# Mutating a nanobody against a Thalassotalea STAS/SEC14 domain protein

The target was a STAS/SEC14 domain-containing protein from Thalassotalea, possibly a single domain of it. Its binding site combined helical residues with neighbouring loops. Every complex described here was modelled, and every binding outcome was predicted rather than measured.

Target sequence: MRESNASMHGYYQVSYENNIVIATLKGAWNENTAHAFSDDFKLEASALVANNWGHIVYLCDWEMGVPGVDKILESLVAWCIDNGLTHAAHVVGKSKITEKYAGKIVHSKDQIFTKQVFHDEQQALQWLSEFDYTLK

Starting nanobody: EVQLVESGGGLVQAGGSLGLSCSASGLAVSDASMGWYRQAPGKQREFVARISKEGTTYYADTVKGRFTISRDNAKNTVYLQMNSLKPEDTAVYYCSSRSAVKGEYWGQGTLVTVSS

Computed backbone of the complex, before any changes:
């Protein structure tokens, strides 16, 4: 497990279990936090890149970040897809800001990657299990 | 449009070595995650090795220390050097490419037979 330090703007935690990378994002991020998250995400995911893998991310308390954060996260997503990510479940709360952001669904050109938004963790885990991605 | 062509398969004695090549067209091997997989008769396809766009290599536990994946960007070719071969390495070997931009492609495979 890897996580943000107490002096960062925003909070993250990233780990993996079985064939799923698990992340929690909170608060408003600057570019430093996004770079640290990207590095820590890749380190955790590196245990899974031998095969296809799934991702679940908890965004209930995430307030996004400054403009440069989007580019860093887009670059991370591209790396993940290149390295075997096939399905990402985004678990969001009822916040209008979080809901609008997570409501955008982006599919890869050749459908090798699917992102889906959920308001309930159990529904997200059930969806991932349809593709053999489970916590254990 | 994208094509991956494996070559170098054949019959080899146990303990021997064999080098496989994967020539790519329609994509630059530097722009994708490139991999080798294998499928033995009656078994599921399994991972062998992968090299990321950044050059990081990954190996299945069953081949670590014996197999080496590498890439030559100038020749647009990916290699799998296989040493200390065992009968259990007998399989059809497939080259793969994966990128967020181009998607995923597979070659037709090359047969490697390791005799005891």
């Amino acid at each position: 497990m890897r996580e943000s330090n107490a002096s960062m703007h925003g909070y993250y935690q990233v780990s993996y279990e079985n064939n799923i990378v698990i992340a929690t994002l909170k608060g408003a991020w600057n570019e430093n936090t996004a770079h640290a998250f990207s590095d820590d995400f890749k380190l955790e995911a590196s245990a899974l890149v031998a095969n296809n893998w799934g991702h679940i991310v908890y965004l209930c308390d995430w307030e996004m970040g400054v403009p440069g954060v989007d580019k860093i996260l887009e670059s991370l997503v591209a790396w993940c897809i290149d390295n075997g990510l096939t399905h990402a479940a985004h678990v969001v709360g009822k916040s209008k800001i979080t809901e609008k952001y997570a409501g955008k669904i982006v599919h890869s050109k050749d459908q090798i990657f699917t992102k889906q938004v959920f308001h309930d963790e159990q529904q997200a885990l059930q969806w991932l299990s349809e593709f053999d991605y489970t916590l254990k | 449009e994208v094509q991956l062509v494996e070559s170098g398969g054949g019959l080899v004695q146990a303990g021997g070595s064999l080098g496989l090549s994967c020539s790519a067209s329609g994509l630059a091997v530097s722009d994708a995650s490139m991999g080798w997989y294998r499928q033995a008769p009656g078994k599921q396809r399994e991972f062998v090795a992968r090299i990321s766009k950044e050059g990081t290599t990954y190996y299945a536990d069953t081949v670590k220390g014996r197999f080496t994946i590498s890439r030559d960007n100038a020749k647009n070719t990916v290699y799998l050097q296989m040493n200390s071969l065992k009968p259990e390495d007998t399989a059809v070997y497939y080259c793969s490419s994966r990128s967020a931009v181009k998607g995923e492609y597979w070659g037709q495979g090359t047969l490697v037979t390791v005799s005891s």

Numbering ran sequentially along each chain rather than by an antibody scheme. Each mutant was compared with the parent sequence, meaning the best design so far.

At the start, the nanobody's Ser33, Lys53 and Ala100 gathered around target Asp82, while Arg98 reached the backbone of target Ile81, Leu85 and Ile112. Nanobody Phe47, Arg50 and Tyr58 met the target loop carrying Val49 and Ala50.

## CDR1 and CDR2 at target Asp82 and Val49

The p.Ser33Tyr mutation in CDR1 was expected to reduce affinity sharply. Serine had rested against target Asp82 and hydrogen-bonded to its backbone. The mutant could not be placed reliably, perhaps because the ring needed more room.

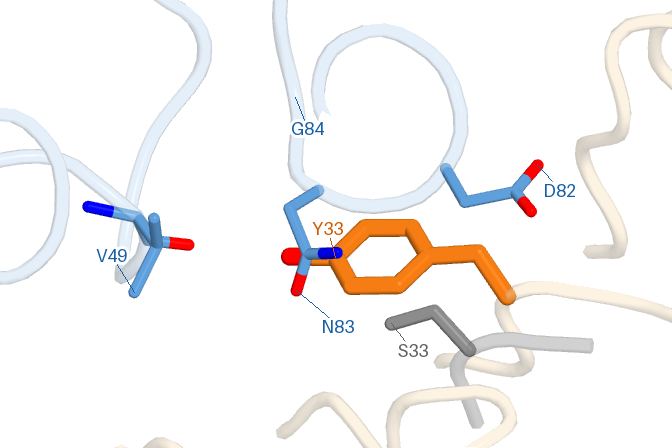
Mutation p.Ser33Tyr near target Asp82 and Asn83, with the old side chain gray, the new one orange and target residues blue. Only one of the repeated predictions is pictured each time, with dashes for its possible hydrogen bonds; only those that persist from model to model count as bonds in the text.

With p.Tyr58Leu in CDR2, predicted affinity was lower. Tyrosine had lain against target Val49, and the mutant had no dependable pose. Leucine is also hydrophobic but may have been a poor substitute for a flat ring.

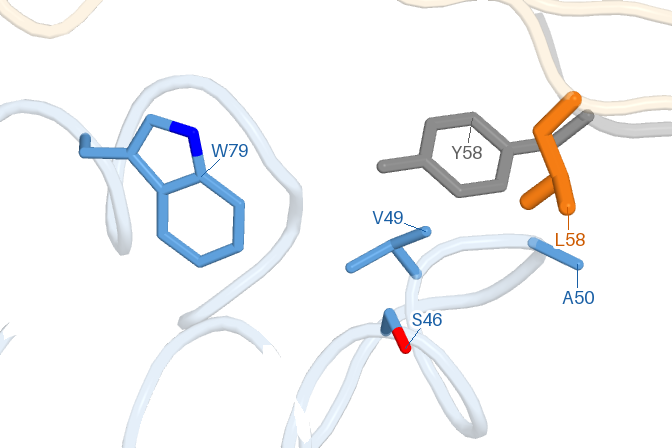
Mutation p.Tyr58Leu near target Ser46, Val49 and Trp79.

Computed binding went far down for p.Ser33Lys/p.Lys102Arg. Ser33 lost its established fit at target Asp82, as no trustworthy complex emerged. Lys102 in CDR3 had made no lasting contact, but neither mutation could be blamed separately.

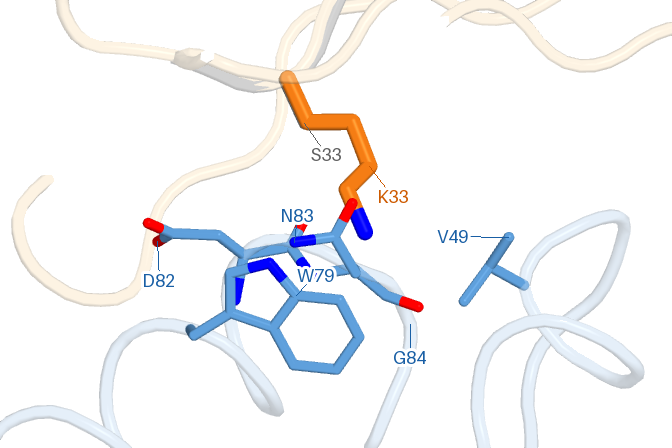
Mutation p.Ser33Lys, overlaid on the parent's pose, near target Asp82 and Asn83.

## CDR3 and CDR1 around target Asp82 and Ile112

The p.Gly103His mutant was predicted to bind much more weakly. This CDR3 glycine had only grazed target Ile112, so lost contacts hardly explained the uncertain pose that followed. Glycine may have allowed a loop shape that other residues resist.

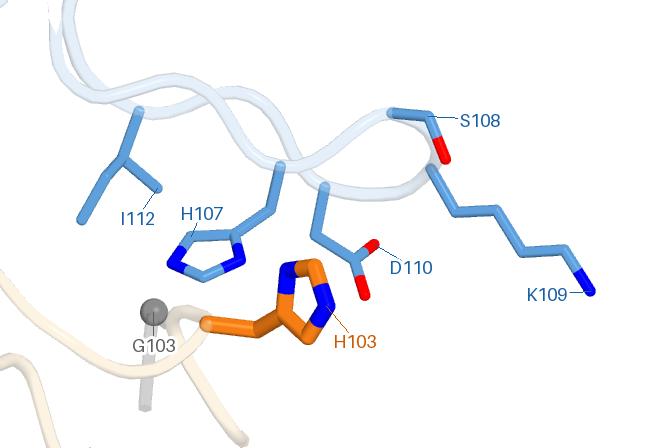
Mutation p.Gly103His near target Lys109, Asp110 and Ile112.

With p.Ala100His in CDR3, the modelled interaction got much stronger. Alanine had touched target Ile81 and used its backbone to hydrogen-bond to Asp82. Histidine kept both contacts, added packing against Ala78 and Asp82, and made another hydrogen bond to Asp82. Its polar ring seemed suited to a helix face that was partly hydrophobic and partly acidic. This mutant became the parent sequence.

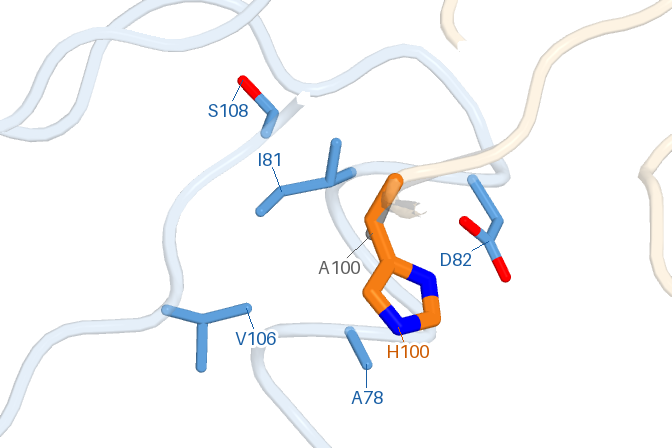
Mutation p.Ala100His near target Ala78, Ile81 and Asp82.

For p.Arg98Leu in CDR3, predicted affinity was far lower. Arginine had hydrogen-bonded to the backbone of target Ile81, Leu85 and Ile112 while lying against Asp82, Gly84 and Ile112. Leucine's side chain cannot donate such bonds, which may be why no convincing pose was found.

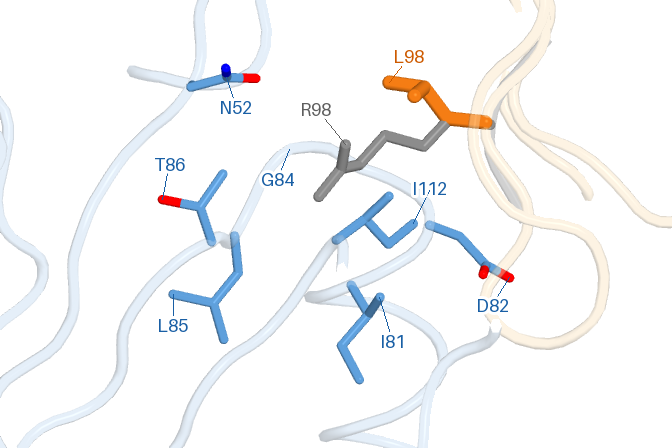
Mutation p.Arg98Leu, overlaid on the parent's pose, near target Ile81, Leu85 and Ile112.

Computed binding went down with p.Ser33Arg. In this parent, serine only brushed target Asp82 and Asn83, and arginine reached more residues without engaging any firmly. Nanobody Arg50 and Tyr58 gained contacts with target Ala50, but Phe47 lost its packing there and Arg98 its packing on Asp82. The long side chain apparently unsettled its neighbours.

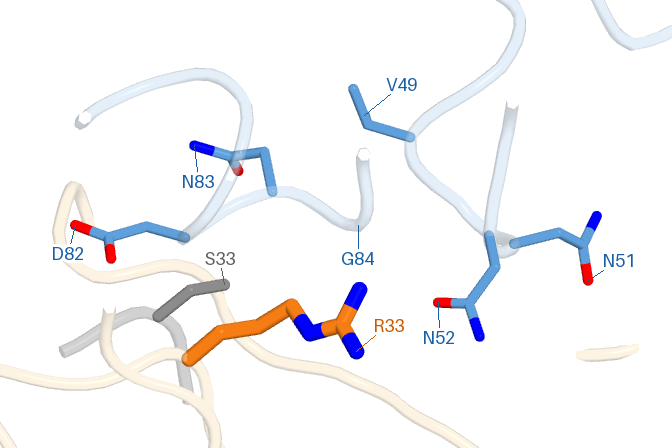
Mutation p.Ser33Arg near target Val49, Asp82 and Asn83.

The p.His100Ser mutation was expected to reduce affinity greatly. Serine retained only what alanine had offered: contact with target Ile81 and the backbone hydrogen bond to Asp82. This supported the idea that histidine's ring supplied the gain.

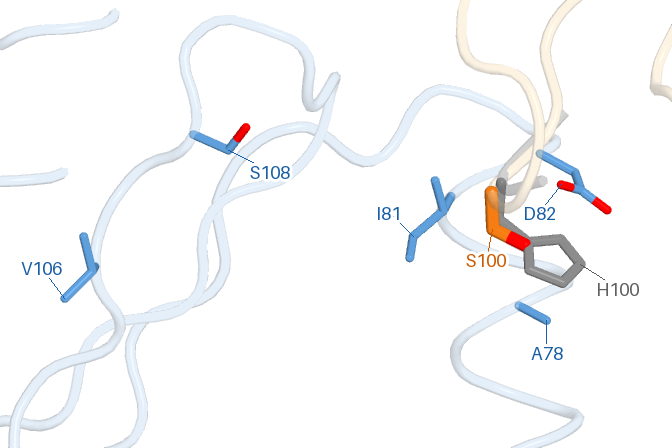
Mutation p.His100Ser near target Ala78, Ile81 and Asp82.

The modelled interaction got much weaker with p.Gly103Thr. Glycine had skimmed target Lys109, Asp110 and Ile112, and the mutant could not be docked with confidence. Even a modest side chain seemed to disturb this position.

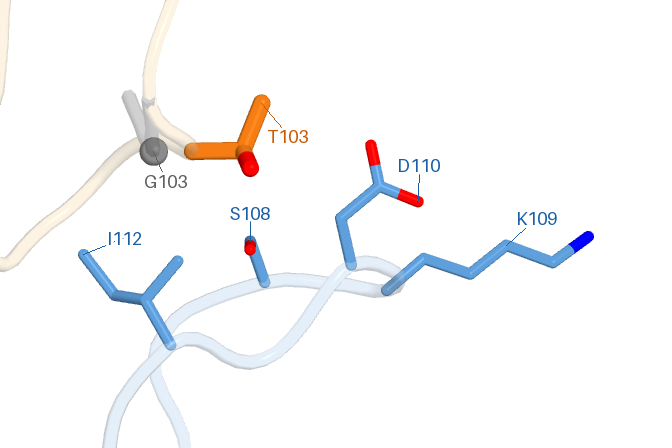
Mutation p.Gly103Thr near target Lys109, Asp110 and Ile112.

## The CDRs around target Asn83 and its neighbours

The CDR2 double mutant p.Arg50Lys/p.Ser52Ala was predicted to bind more tightly. Lysine preserved arginine's hydrogen bond to the backbone of target Val49, and alanine, like serine, scarcely reached Asn83. These unchanged contacts did not explain the gain, and neither mutation was tested alone. Both entered the parent sequence.

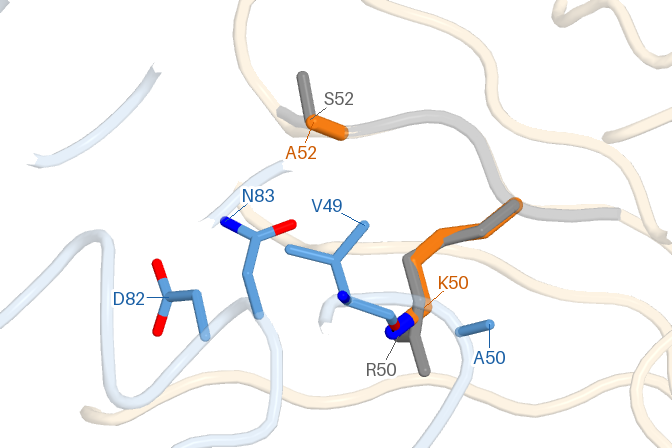
Mutations p.Arg50Lys/p.Ser52Ala near target Val49 and Asn83.

Predicted affinity was much lower for p.Gly103Asn/p.Glu104Lys. Both original CDR3 residues had been in marginal contact with target Ile112, and the mutant's pose was unreliable. Losing glycine could have sufficed, although the charge reversal might also have mattered.

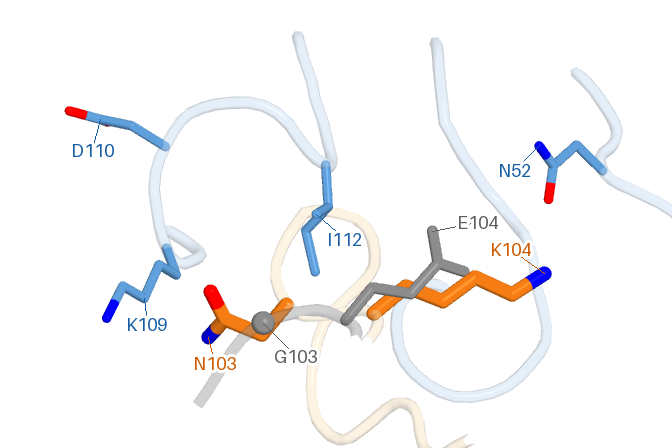
Mutations p.Gly103Asn/p.Glu104Lys, overlaid on the parent's pose, near target Asp110 and Ile112.

On the current parent, p.Ser33Tyr sent computed binding steeply down. Tyrosine pressed against target Asp82 and Asn83, which serine had only skirted, and hydrogen-bonded to Asn83. Nanobody Lys53 gained a salt bridge to Asp82, but Glu54 lost a hydrogen bond to target Trp79. The added contacts may have come at the price of the surrounding fit.

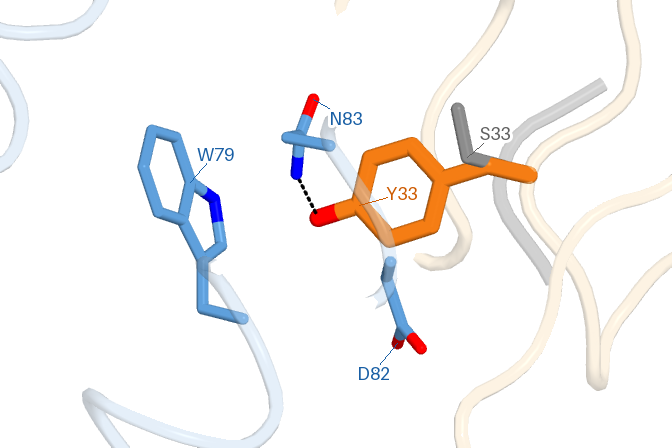
Mutation p.Ser33Tyr near target Trp79, Asp82 and Asn83.

The p.Arg98Met/p.Gly103Gln pair was expected to reduce affinity substantially. It removed arginine's hydrogen bonds to the target backbone along with the glycine near Ile112, and left no credible pose. Either change could have been responsible.

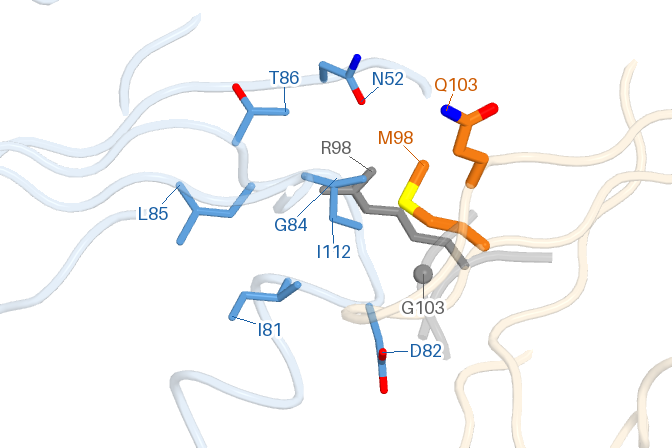
Mutations p.Arg98Met/p.Gly103Gln near target Ile81, Leu85 and Ile112.

With p.Arg98Ser, the modelled interaction got weaker. Serine hydrogen-bonded to the backbone of target Ile81 and Asp82 but lost arginine's packing and its bonds to Leu85 and Ile112. Nanobody Ser33 gained contacts with Asp82 and Asn83. A short donor apparently did only part of arginine's job.

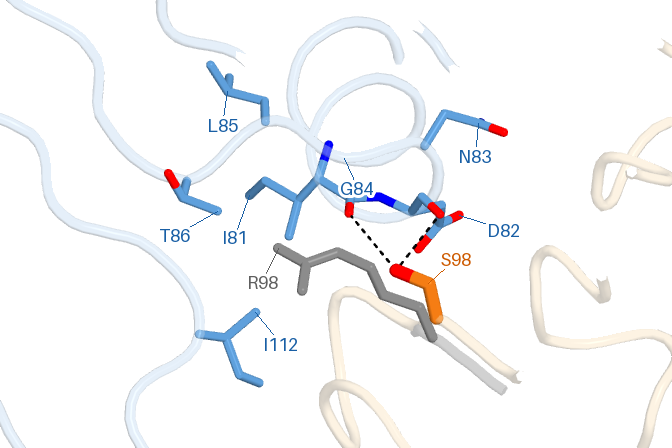
Mutation p.Arg98Ser near target Ile81, Asp82, Leu85 and Ile112.

## CDR2 and its neighbours at target Val49 and Trp79

The p.Tyr58Trp mutation was expected to enhance affinity. Tyrosine had covered target Ser46 and Val49, and tryptophan extended that coverage to Trp79. Nanobody Ser33 also settled against Asp82 and hydrogen-bonded to Asn83. Together with the leucine result, this suggested that the patch preferred a broad aromatic surface. The mutation was carried into the parent sequence.

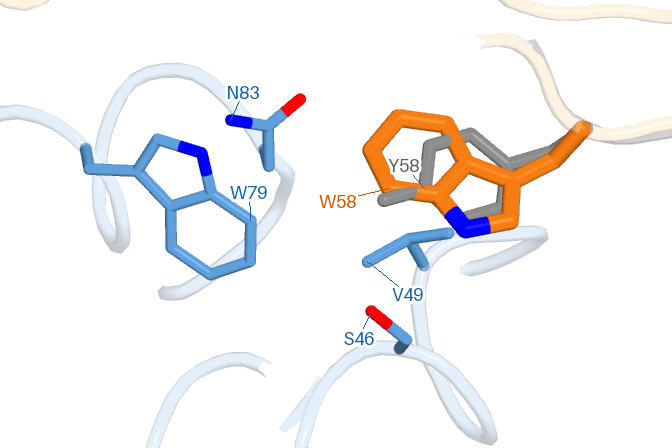
Mutation p.Tyr58Trp near target Ser46, Val49 and Trp79.

The p.Ser33Lys mutant was predicted to bind far more weakly. Lysine kept serine's contacts with target Asp82 and Asn83, added packing on Asn83 and bonded to the Val49 backbone. Nanobody Lys50 shifted from Val49 to Ala50, and Lys53 gained a salt bridge to Asp82. However, nanobody Tyr37 and Glu54 lost their hydrogen bonds to target Ala50 and Trp79, respectively. A large residue again appeared to disrupt the nearby network.

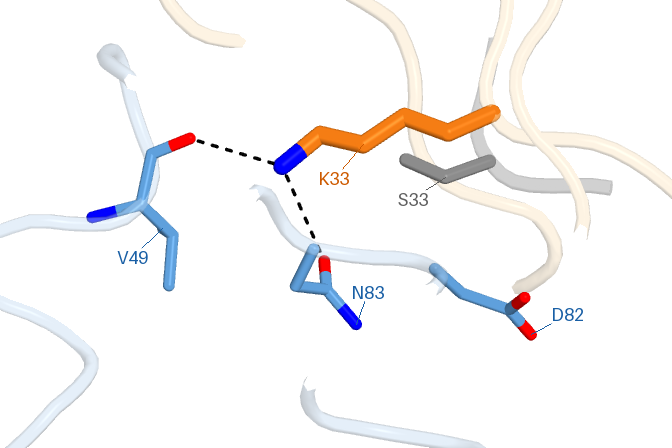
Mutation p.Ser33Lys near target Val49, Asp82 and Asn83.

Computed binding went down heavily for p.Ala52Arg/p.Gly103Ser. Alanine and glycine had lightly touched target Asn83 and Ile112, respectively, and the mutant found no secure pose. Crowding by arginine, loss of glycine's flexibility, or both were plausible causes.

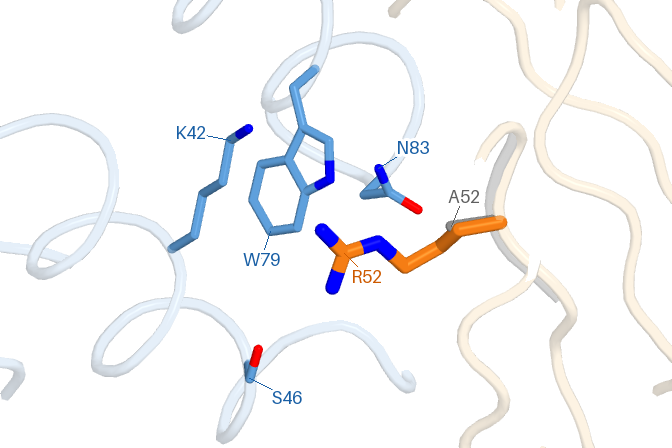
Mutation p.Ala52Arg, overlaid on the parent's pose, near target Trp79 and Asn83.

For p.Lys50Tyr/p.Trp58Gln, predicted affinity was far lower. Tyrosine traded lysine's bond to the target Val49 backbone for packing on Val49 and Ala50 and a hydrogen bond to Asn83. Glutamine bonded to the Ser46 backbone but gave up all of tryptophan's packing. Nanobody Ser33 exchanged its packing on Asp82 for a bond to that residue's backbone. Losing the ring at position 58 probably contributed, though the mutations were not separated.

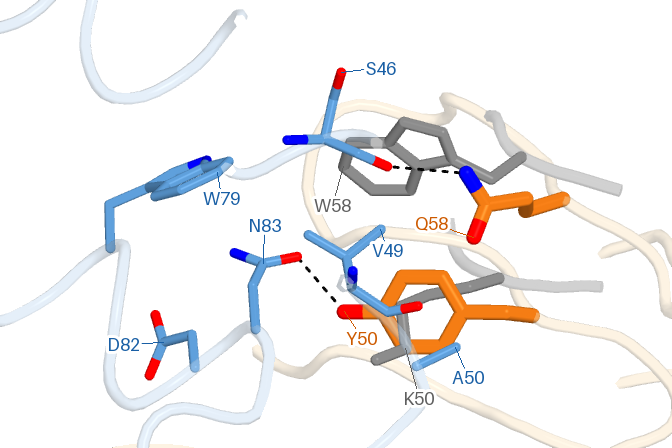
Mutations p.Lys50Tyr/p.Trp58Gln near target Ser46, Val49, Ala50 and Trp79.

## The interface as a whole

The best design carried p.Arg50Lys/p.Ser52Ala/p.Tyr58Trp/p.Ala100His. Its interface was modelled with confidence, and its predicted affinity was far higher than that of the starting nanobody.

Final nanobody: EVQLVESGGGLVQAGGSLGLSCSASGLAVSDASMGWYRQAPGKQREFVAKIAKEGTTWYADTVKGRFTISRDNAKNTVYLQMNSLKPEDTAVYYCSSRSHVKGEYWGQGTLVTVSS

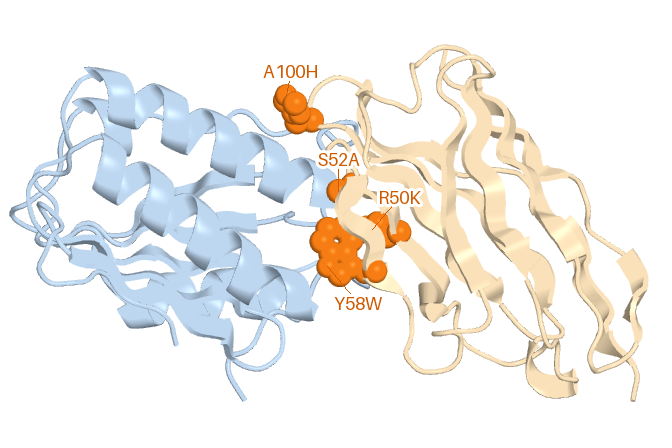
The whole final complex, with the target pale blue, the nanobody pale orange and side chains that differ from the start as orange spheres.

The predictions favored two anchors in CDR3. Position 98 did best with arginine, a long donor that reached the backbone of target Ile81, Leu85 and Ile112. Position 100 did best with histidine, which both covered the Ala78 to Asp82 helix face and hydrogen-bonded to Asp82.

In CDR2, they favored tryptophan at position 58, spanning target Ser46, Val49 and Trp79. Lys50, bonded to the Val49 backbone, was favored as a pair with the small Ala52. Nanobody Tyr37 and Phe47 at target Ala50, and Glu54 at target Trp79, supported the modelled interface but were never varied.

The predictions argued against bulky residues in place of Ser33, even when they added contacts, and against any tested replacement for Gly103. They also disfavored shortening Arg98 or giving up the rings at positions 58 and 100.